# Reading a nanobody interface with a cupin protein

## The starting design

The starting design is a 126-residue nanobody (VHH), modelled against a cupin domain-containing protein from Acidobacteriota. Every structure and binding effect described here is inferred by computation, not observed in an experiment.

Target sequence: MNLYNWTEIPEEQLNPMISRQMIHTETMTVARLRLRKGALVPLHNHINEQISMVERGKLRFVIAGEERIVTGGQIVAIPANAPHLVEALEESLATDLFSPIREDWIRGDDAYLRAPVNLP

Starting nanobody sequence: QVQLQESGGGLVAAGGSLRLSCAASGNTFSIIVVGWYRQAPGKERELVASIYRSGTTNYADSVKGRFTISRDNAKNTVYLAMASLKPEDTAVYYCAAYVRTGDGDDLEKSRITDYWGQGTQVTVSS

The two are predicted to dock like this:
Amino acid sequence: MNLYNWTEIPEEQLNPMISRQMIHTETMTVARLRLRKGALVPLHNHINEQISMVERGKLRFVIAGEERIVTGGQIVAIPANAPHLVEALEESLATDLFSPIREDWIRGDDAYLRAPVNLP
Amino acid sequence: QVQLQESGGGLVAAGGSLRLSCAASGNTFSIIVVGWYRQAPGKERELVASIYRSGTTNYADSVKGRFTISRDNAKNTVYLAMASLKPEDTAVYYCAAYVRTGDGDDLEKSRITDYWGQGTQVTVSS
């Protein structure tokens, strides 16, 4: 029951540039995100504290107005309720941890990830 | 460089409405998203609403259905229409523009920099 294999977890294409796999436990959500170069997670916030672990690629994180470039092997902590956006500078794979559980994702309240965002 | 100027704040009774304006000048075509933030005394600044260059919008749960963010590209102005105001909406409201700078053709040579307005006070009386 408590062993998961990413190859068995459904991968959901949120928009043409971003896909998500997710696992929910009692208190945490674990997500795997694949981002094509140029993908944008739009500016948003959520009640969940977040850890983003970049496994490969290069992601620009803008958190509370501060920009950081994060590459493979690096970990970013995003405080609860902190506004943030993420842009993929290269094709990237990241594992995100959230606490508490992403109840909004469970109920399907994730439209902000599905709407296309045009960049200049 | 981008400069932002907020206006439209003031005192309003509970249940009332206000419309805030955020006028942008300078290199405005490089703006990728504008966010409205608010900060009440003793609280952290929170994102209230955002609007992308594409017109896509996002709202904090606390304001959904009551606030509307919109844009007039001809005036380089973003608006926050606030309806059904509550005392807990009392805060200083700031607009922020997230701007791509550097070489726009090469994402790795570009940066995203934020510019902020001075803030405008909204006070909702009970």

Residues are numbered sequentially along each chain, without an antibody numbering scheme. Target residues are always labelled as such; all others belong to the nanobody.

The nanobody's V33, L47 and Y98 gather around target L43, while Y37 and L47 rest against target P83. In CDR2, Y52 lies across target L40, P42 and V117, and R53, S54 and T56 follow the target's C-terminal tail.

CDR3 meets a more highly charged surface. R100, E108 and R111 form salt bridges with target E87, K58 and E67, respectively. L107 and S110 hydrogen-bond to target R60, and I112 leans on target R60 and V62.

Each step makes one or more replacements in the parent sequence, meaning the best design so far, and is compared with it.

## Step 1: S50G and S110V

With S50G in CDR2 and S110V in CDR3, predicted affinity decreases sharply. In the parent sequence, S50 only grazes target L43, while S110 hydrogen-bonds to target R60 through both backbone and side chain. Valine lacks the hydroxyl for that side-chain bond, and glycine makes the backbone more flexible. The variant has no reliable pose, and either replacement could be responsible.

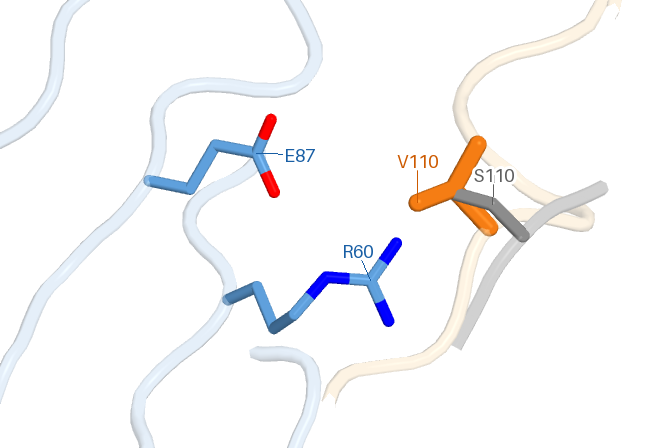
S110V beside target R60 and E87, with the old side chain gray, the new one orange and target residues blue, as in all the close-ups. Throughout, dashed lines are the polar contacts of just the one model drawn; only those that persist from model to model count as bonds in the text.

## Step 2: S50R

S50R alone comes out far behind in the prediction. The serine's light touch on target L43 might suggest spare room, yet the arginine variant cannot be placed with confidence. A long, charged side chain probably fits poorly so close to a leucine that other nanobody residues already surround.

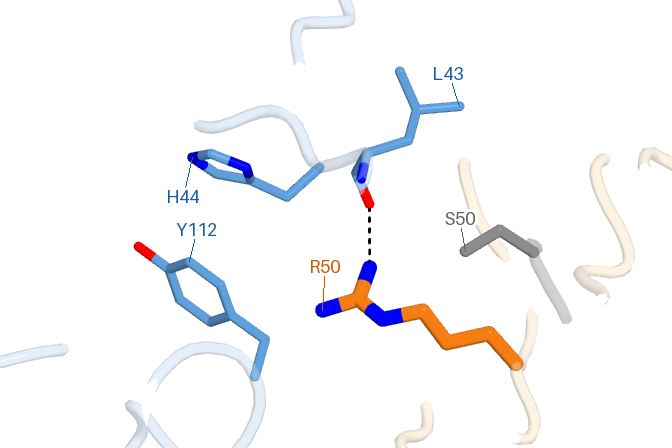
S50R with target L43, H44 and Y112.

## Step 3: Y98I and R111P

The CDR3 pair Y98I and R111P is predicted to be very harmful. Y98 covers target L43 and V62, and R111 pairs with target E67. Isoleucine is hydrophobic but lacks the ring's reach, while proline removes the charge and restricts the backbone. No dependable pose emerges, and the two effects cannot be separated.

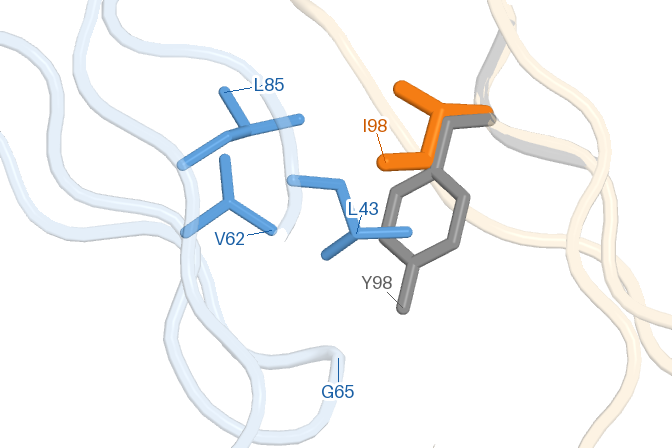
Y98I, overlaid on the earlier design's pose, with target L43, V62, G65 and L85.

## Step 4: R53E and T56N

Together, R53E and T56N in CDR2 outperform the parent sequence in silico. R53 rests on target P120, whereas E53 makes no lasting contact. T56 touches target A115 and hydrogen-bonds to the backbone of target P116; N56 sits against target V117 instead. Elsewhere, L107 gains packing against target L89.

CDR2 may settle differently along the tail, but the contacts do not clearly explain the gain or assign it to either replacement. Both are carried forward.

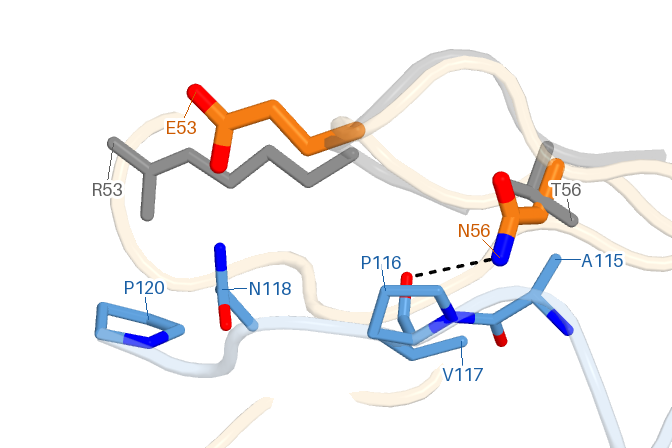
T56N and R53E along target A115, P116, V117, N118 and P120.

## Step 5: V33M and R100D

Predicted affinity falls steeply with V33M in CDR1 and R100D in CDR3. Here V33 only brushes target L85, and R100 forms its salt bridge with target E87 while lying near the like charge of target R60. Aspartate might seem a good partner for that arginine, but it would also face the glutamate. The bulkier methionine is a second suspect, and without a trustworthy pose the cause stays open.

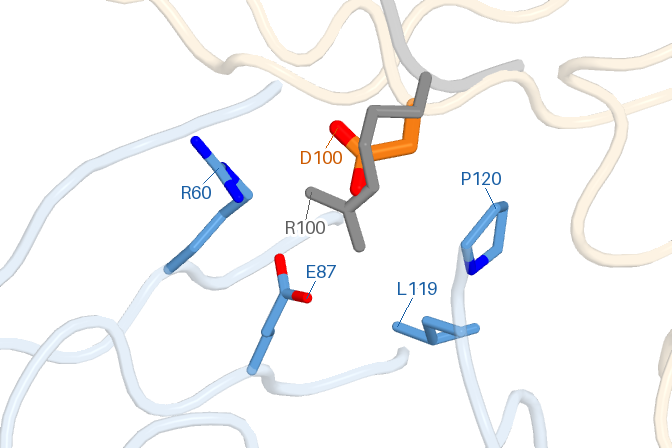
R100D, overlaid on the earlier design's pose, with target R60, E87, L119 and P120.

## Step 6: R100Y and I112L

Combining R100Y and I112L, both in CDR3, gives a design that badly underperforms in silico. Tyrosine cannot keep the salt bridge to target E87. I112 lies against target R60 and V62, with a backbone hydrogen bond to target E67, and leucine's different branching could disturb that fit. Both explanations are tentative, since no convincing pose is found.

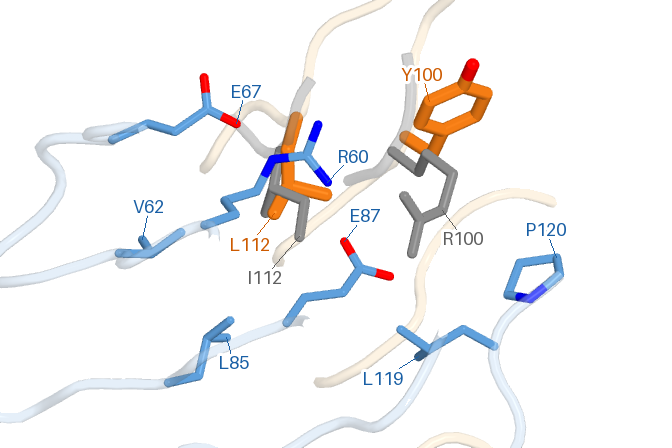
I112L and R100Y, overlaid on the earlier design's pose, near target R60, V62, E67 and E87.

## Step 7: R100I and I112V

R100I with I112V also finishes far behind in the prediction. Valine keeps isoleucine's branching but offers less surface to target R60 and V62, and the charge facing target E87 is again gone. The placement is unreliable. Because position 100 changes too, this step cannot show whether position 112 tolerates a conservative replacement.

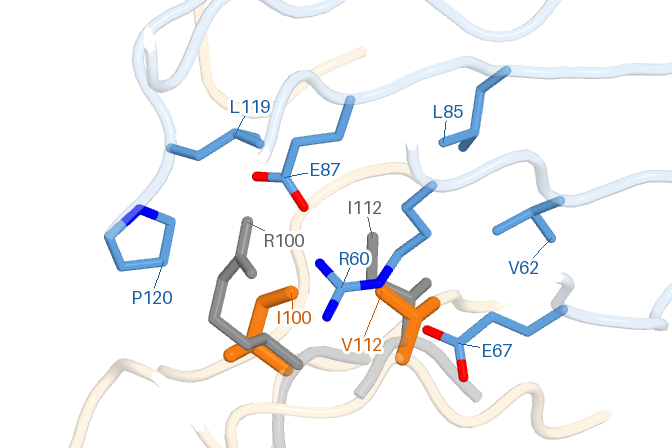
I112V and R100I, overlaid on the earlier design's pose, near target R60, V62, E67 and E87.

## Step 8: N56T and E108D

Restoring threonine with N56T while making E108D in CDR3 greatly decreases predicted affinity. N56 sits against target V117, but T56 now touches target M17 and hydrogen-bonds to target R36. The salt bridge from E108 to target K58 is lost, and D108 lies near the like charge of target E67.

These new neighbours suggest that the nanobody sits differently. Threonine is compatible with the starting pose, so the shorter reach of aspartate is a plausible cause, though it is not tested alone.

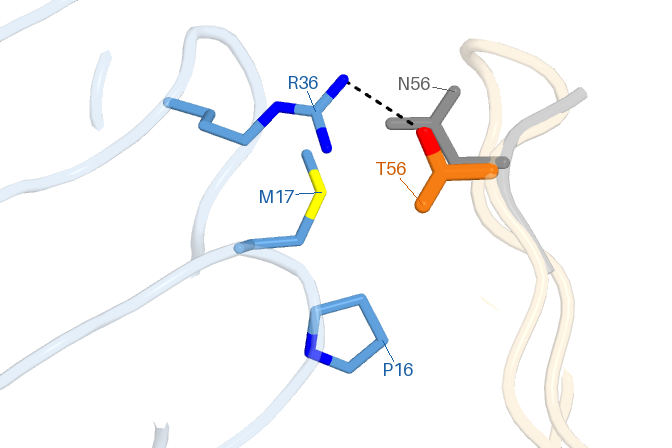
N56T with target P16, M17 and R36, the old binder superimposed on the new pose.

## Step 9: N58F

N58F in CDR2 increases predicted affinity. The asparagine only skims target L43, H44 and Y112, whereas phenylalanine packs against target H44, N45 and Y112. A broad ring suits neighbours such as histidine and tyrosine, and probably fills space that asparagine leaves open. This single replacement joins the parent sequence.

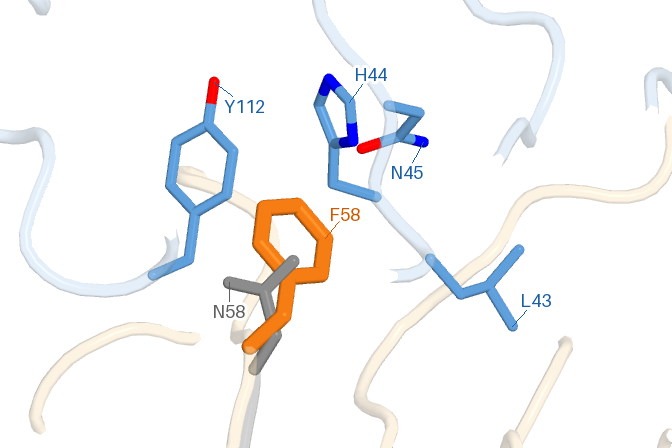
N58F among target L43, H44, N45 and Y112.

## Step 10: S50D

The prediction marks S50D as severely harmful. In the current parent sequence, S50 hydrogen-bonds to the backbone of target L43. Aspartate would bring a charge into this close contact and cannot ordinarily donate a hydrogen bond. As with arginine, no credible pose results, suggesting that the site suits a small, neutral side chain.

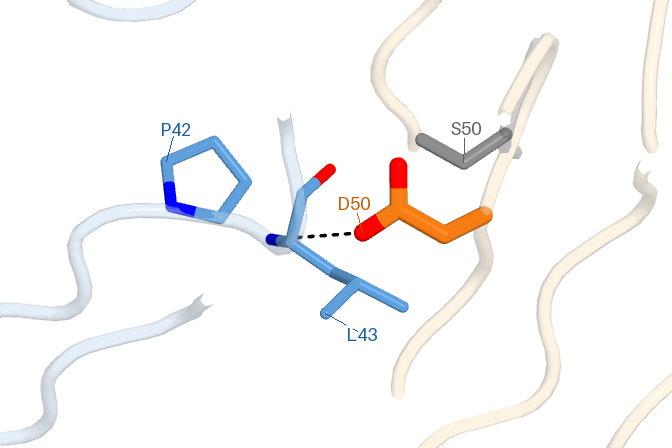
S50D next to target P42 and L43.

## Step 11: Y98N

On its own, Y98N underperforms by a wide margin in silico. The tyrosine's packing on target L43 and V62 disappears, and N98 meets target L40 in a different binding pose. A small polar side chain is a poor cover for a hydrophobic patch, so the ring probably helps hold the original orientation.

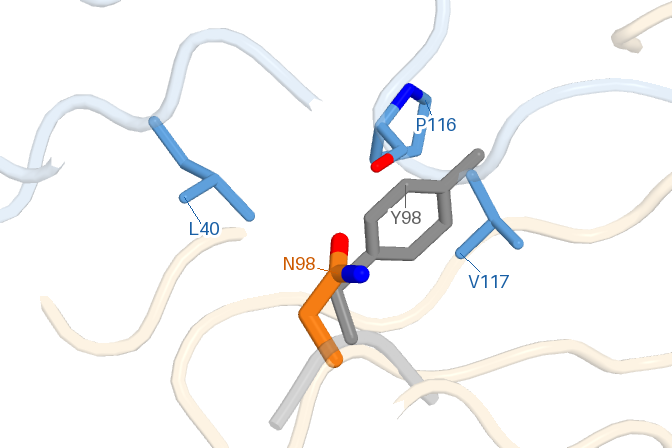
Y98N with target L40, P116 and V117, the old binder superimposed on the new pose.

## Step 12: R100L

R100L causes a large decrease in predicted affinity and leaves the pose uncertain. Leucine removes the unfavourable proximity of R100 to target R60, but also its salt bridge to target E87. This step isolates position 100, and it agrees with the paired replacements there: the salt bridge appears to be worth more than the nearby repulsion costs.

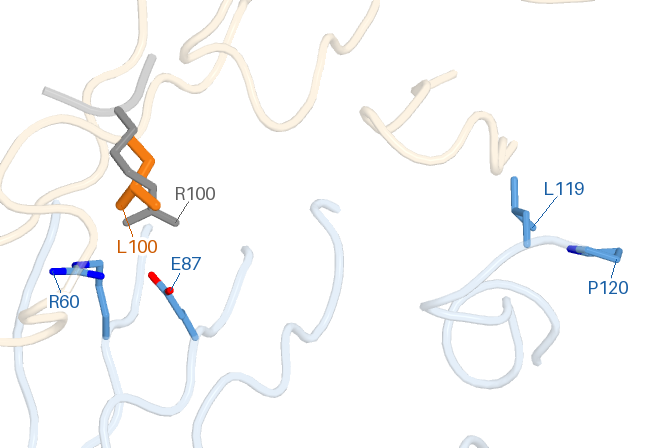
R100L with target R60, E87, L119 and P120.

## Step 13: Y52T

Y52T in CDR2 comes out ahead in the prediction. Y52 spreads over target L40, P42, V117 and L119 and hydrogen-bonds to the backbone of target L43; threonine keeps only the packing on target P42. I32 also loses target L119, and N56 loses its contacts with target A115 and V117. Meanwhile, Y37 gains packing on target L43, and K64 moves near the like charge of target R107.

The contacts alone do not explain the improvement. Perhaps the smaller side chain lets the framework seat better against target L43. The parent sequence now includes T52.

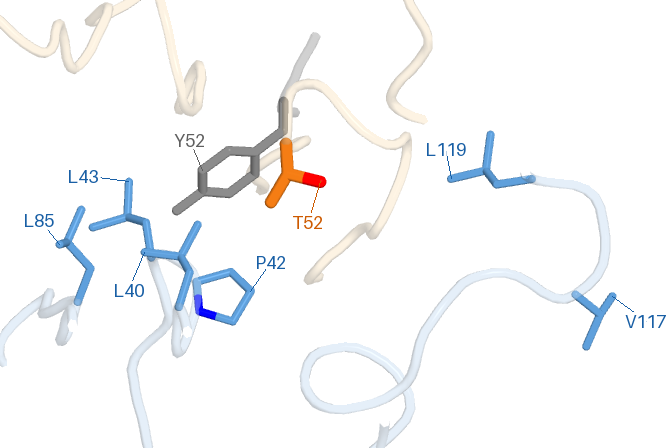
Y52T with target L40, P42, L43, L85, V117 and L119.

## Step 14: S54P and Y98G

S54P in CDR2, paired with Y98G, is predicted to be harmful. Serine and proline at position 54 both make only glancing contact with the target's tail. Glycine, however, gives up the packing of Y98 on target L43, V62 and L85, and Y37 loses target L43 as well. The missing ring is the likelier cause, given Y98N, although this pair suffers less and proline's role is not isolated.

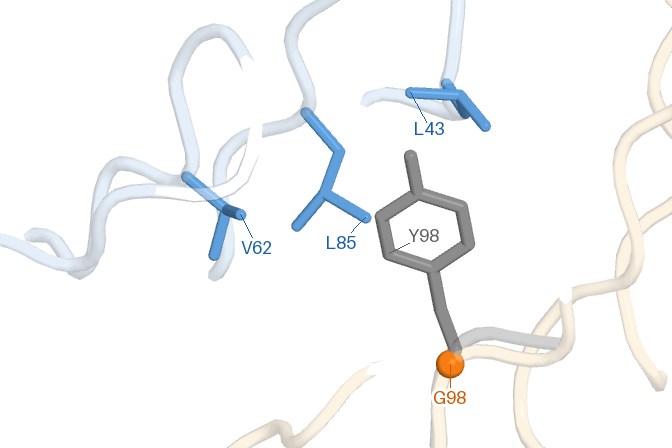
Y98G with target L43, V62 and L85.

## Step 15: F58A

Predicted affinity drops heavily with F58A. Alanine keeps no stable contact where the ring meets target H44, N45 and Y112. The pose shifts, and Y37 comes away from target L43. The ring therefore seems to help position the neighbouring framework, in addition to making its own contacts.

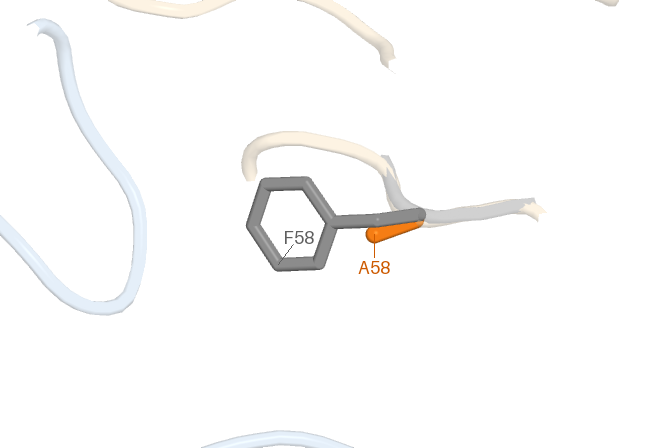
F58A, the old binder superimposed on the new pose, with no target residue close enough to draw.

## Step 16: F58I

F58I likewise lands far behind in the prediction. Isoleucine still reaches target H44 and Y112 but misses target N45. Again the pose shifts and Y37 loses target L43. Taken with asparagine and alanine, this suggests that the site rewards the size and flat shape of a ring, beyond hydrophobicity alone.

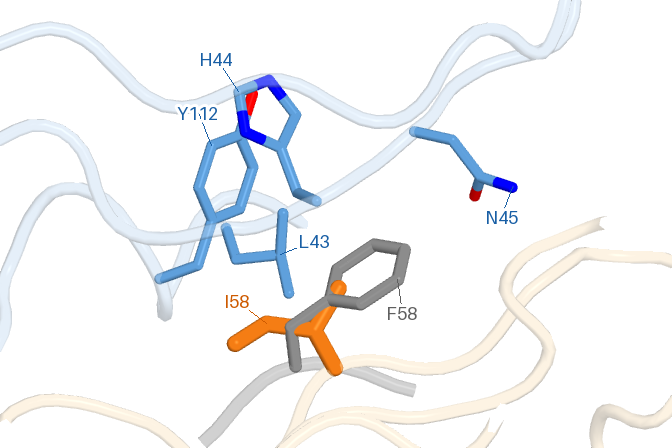
F58I among target L43, H44, N45 and Y112.

## Step 17: R100I and L107T

In silico, R100I with L107T in CDR3 underperforms severely and yields no reliable pose. L107 hydrogen-bonds to target R60 through its backbone, which threonine could in principle still do. Losing the salt bridge from R100 to target E87 may be enough to explain the result, as with R100L, so the effect of L107T remains unknown.

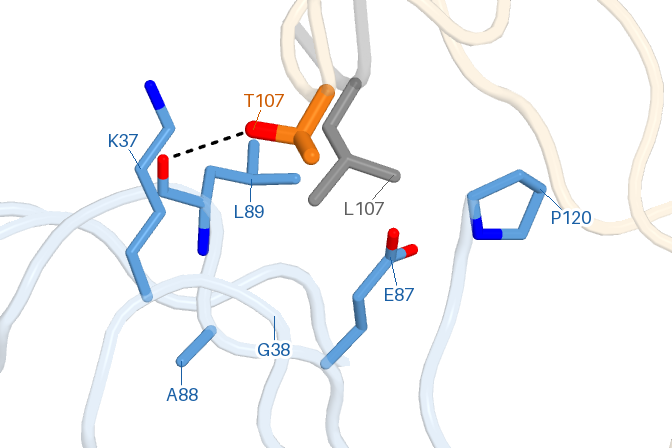
L107T with target K37, G38, E87, A88, L89 and P120.

## The resulting design

The best design is the one from step 13, carrying Y52T, R53E, T56N and N58F. It comes out far ahead of the starting design in the prediction, and its interface is modelled with confidence. In that model, N56 rests on target P116 and hydrogen-bonds to the backbone of target R114.

Final nanobody sequence: QVQLQESGGGLVAAGGSLRLSCAASGNTFSIIVVGWYRQAPGKERELVASITESGNTFYADSVKGRFTISRDNAKNTVYLAMASLKPEDTAVYYCAAYVRTGDGDDLEKSRITDYWGQGTQVTVSS

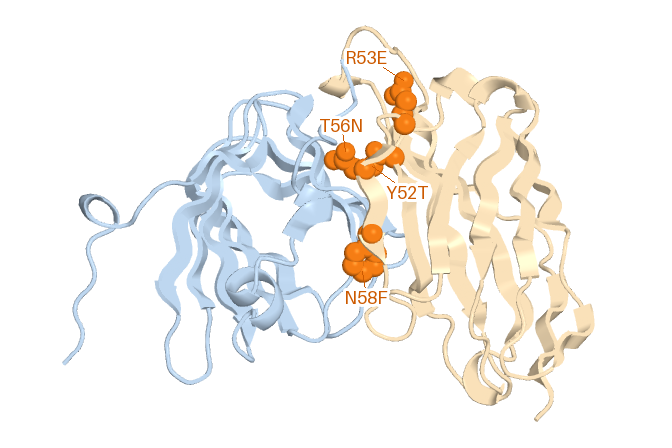
The whole final complex, with the target pale blue, the binder pale orange and side chains that differ from the start as orange spheres.

## What this target wants from a binder

The predictions favor close packing around target L43, supplied by V33, Y37, L47 and Y98, with a small, neutral serine at position 50 bonding to that leucine's backbone. They favor aromatic rings at position 58, against target H44, N45 and Y112, and at position 98, over target L43, V62 and L85. At position 52, the smaller threonine is preferred to tyrosine. E53 and N56 are supported only as a pair.

On the charged surface, the predictions favor keeping R100 opposite target E87. The best design also retains E108 facing target K58, R111 facing target E67, and S110 and I112 against target R60, though these positions are only ever changed alongside others.

The replacements the predictions most clearly disfavor put a charge at position 50, remove the ring at 58 or 98, or give up the arginine at 100.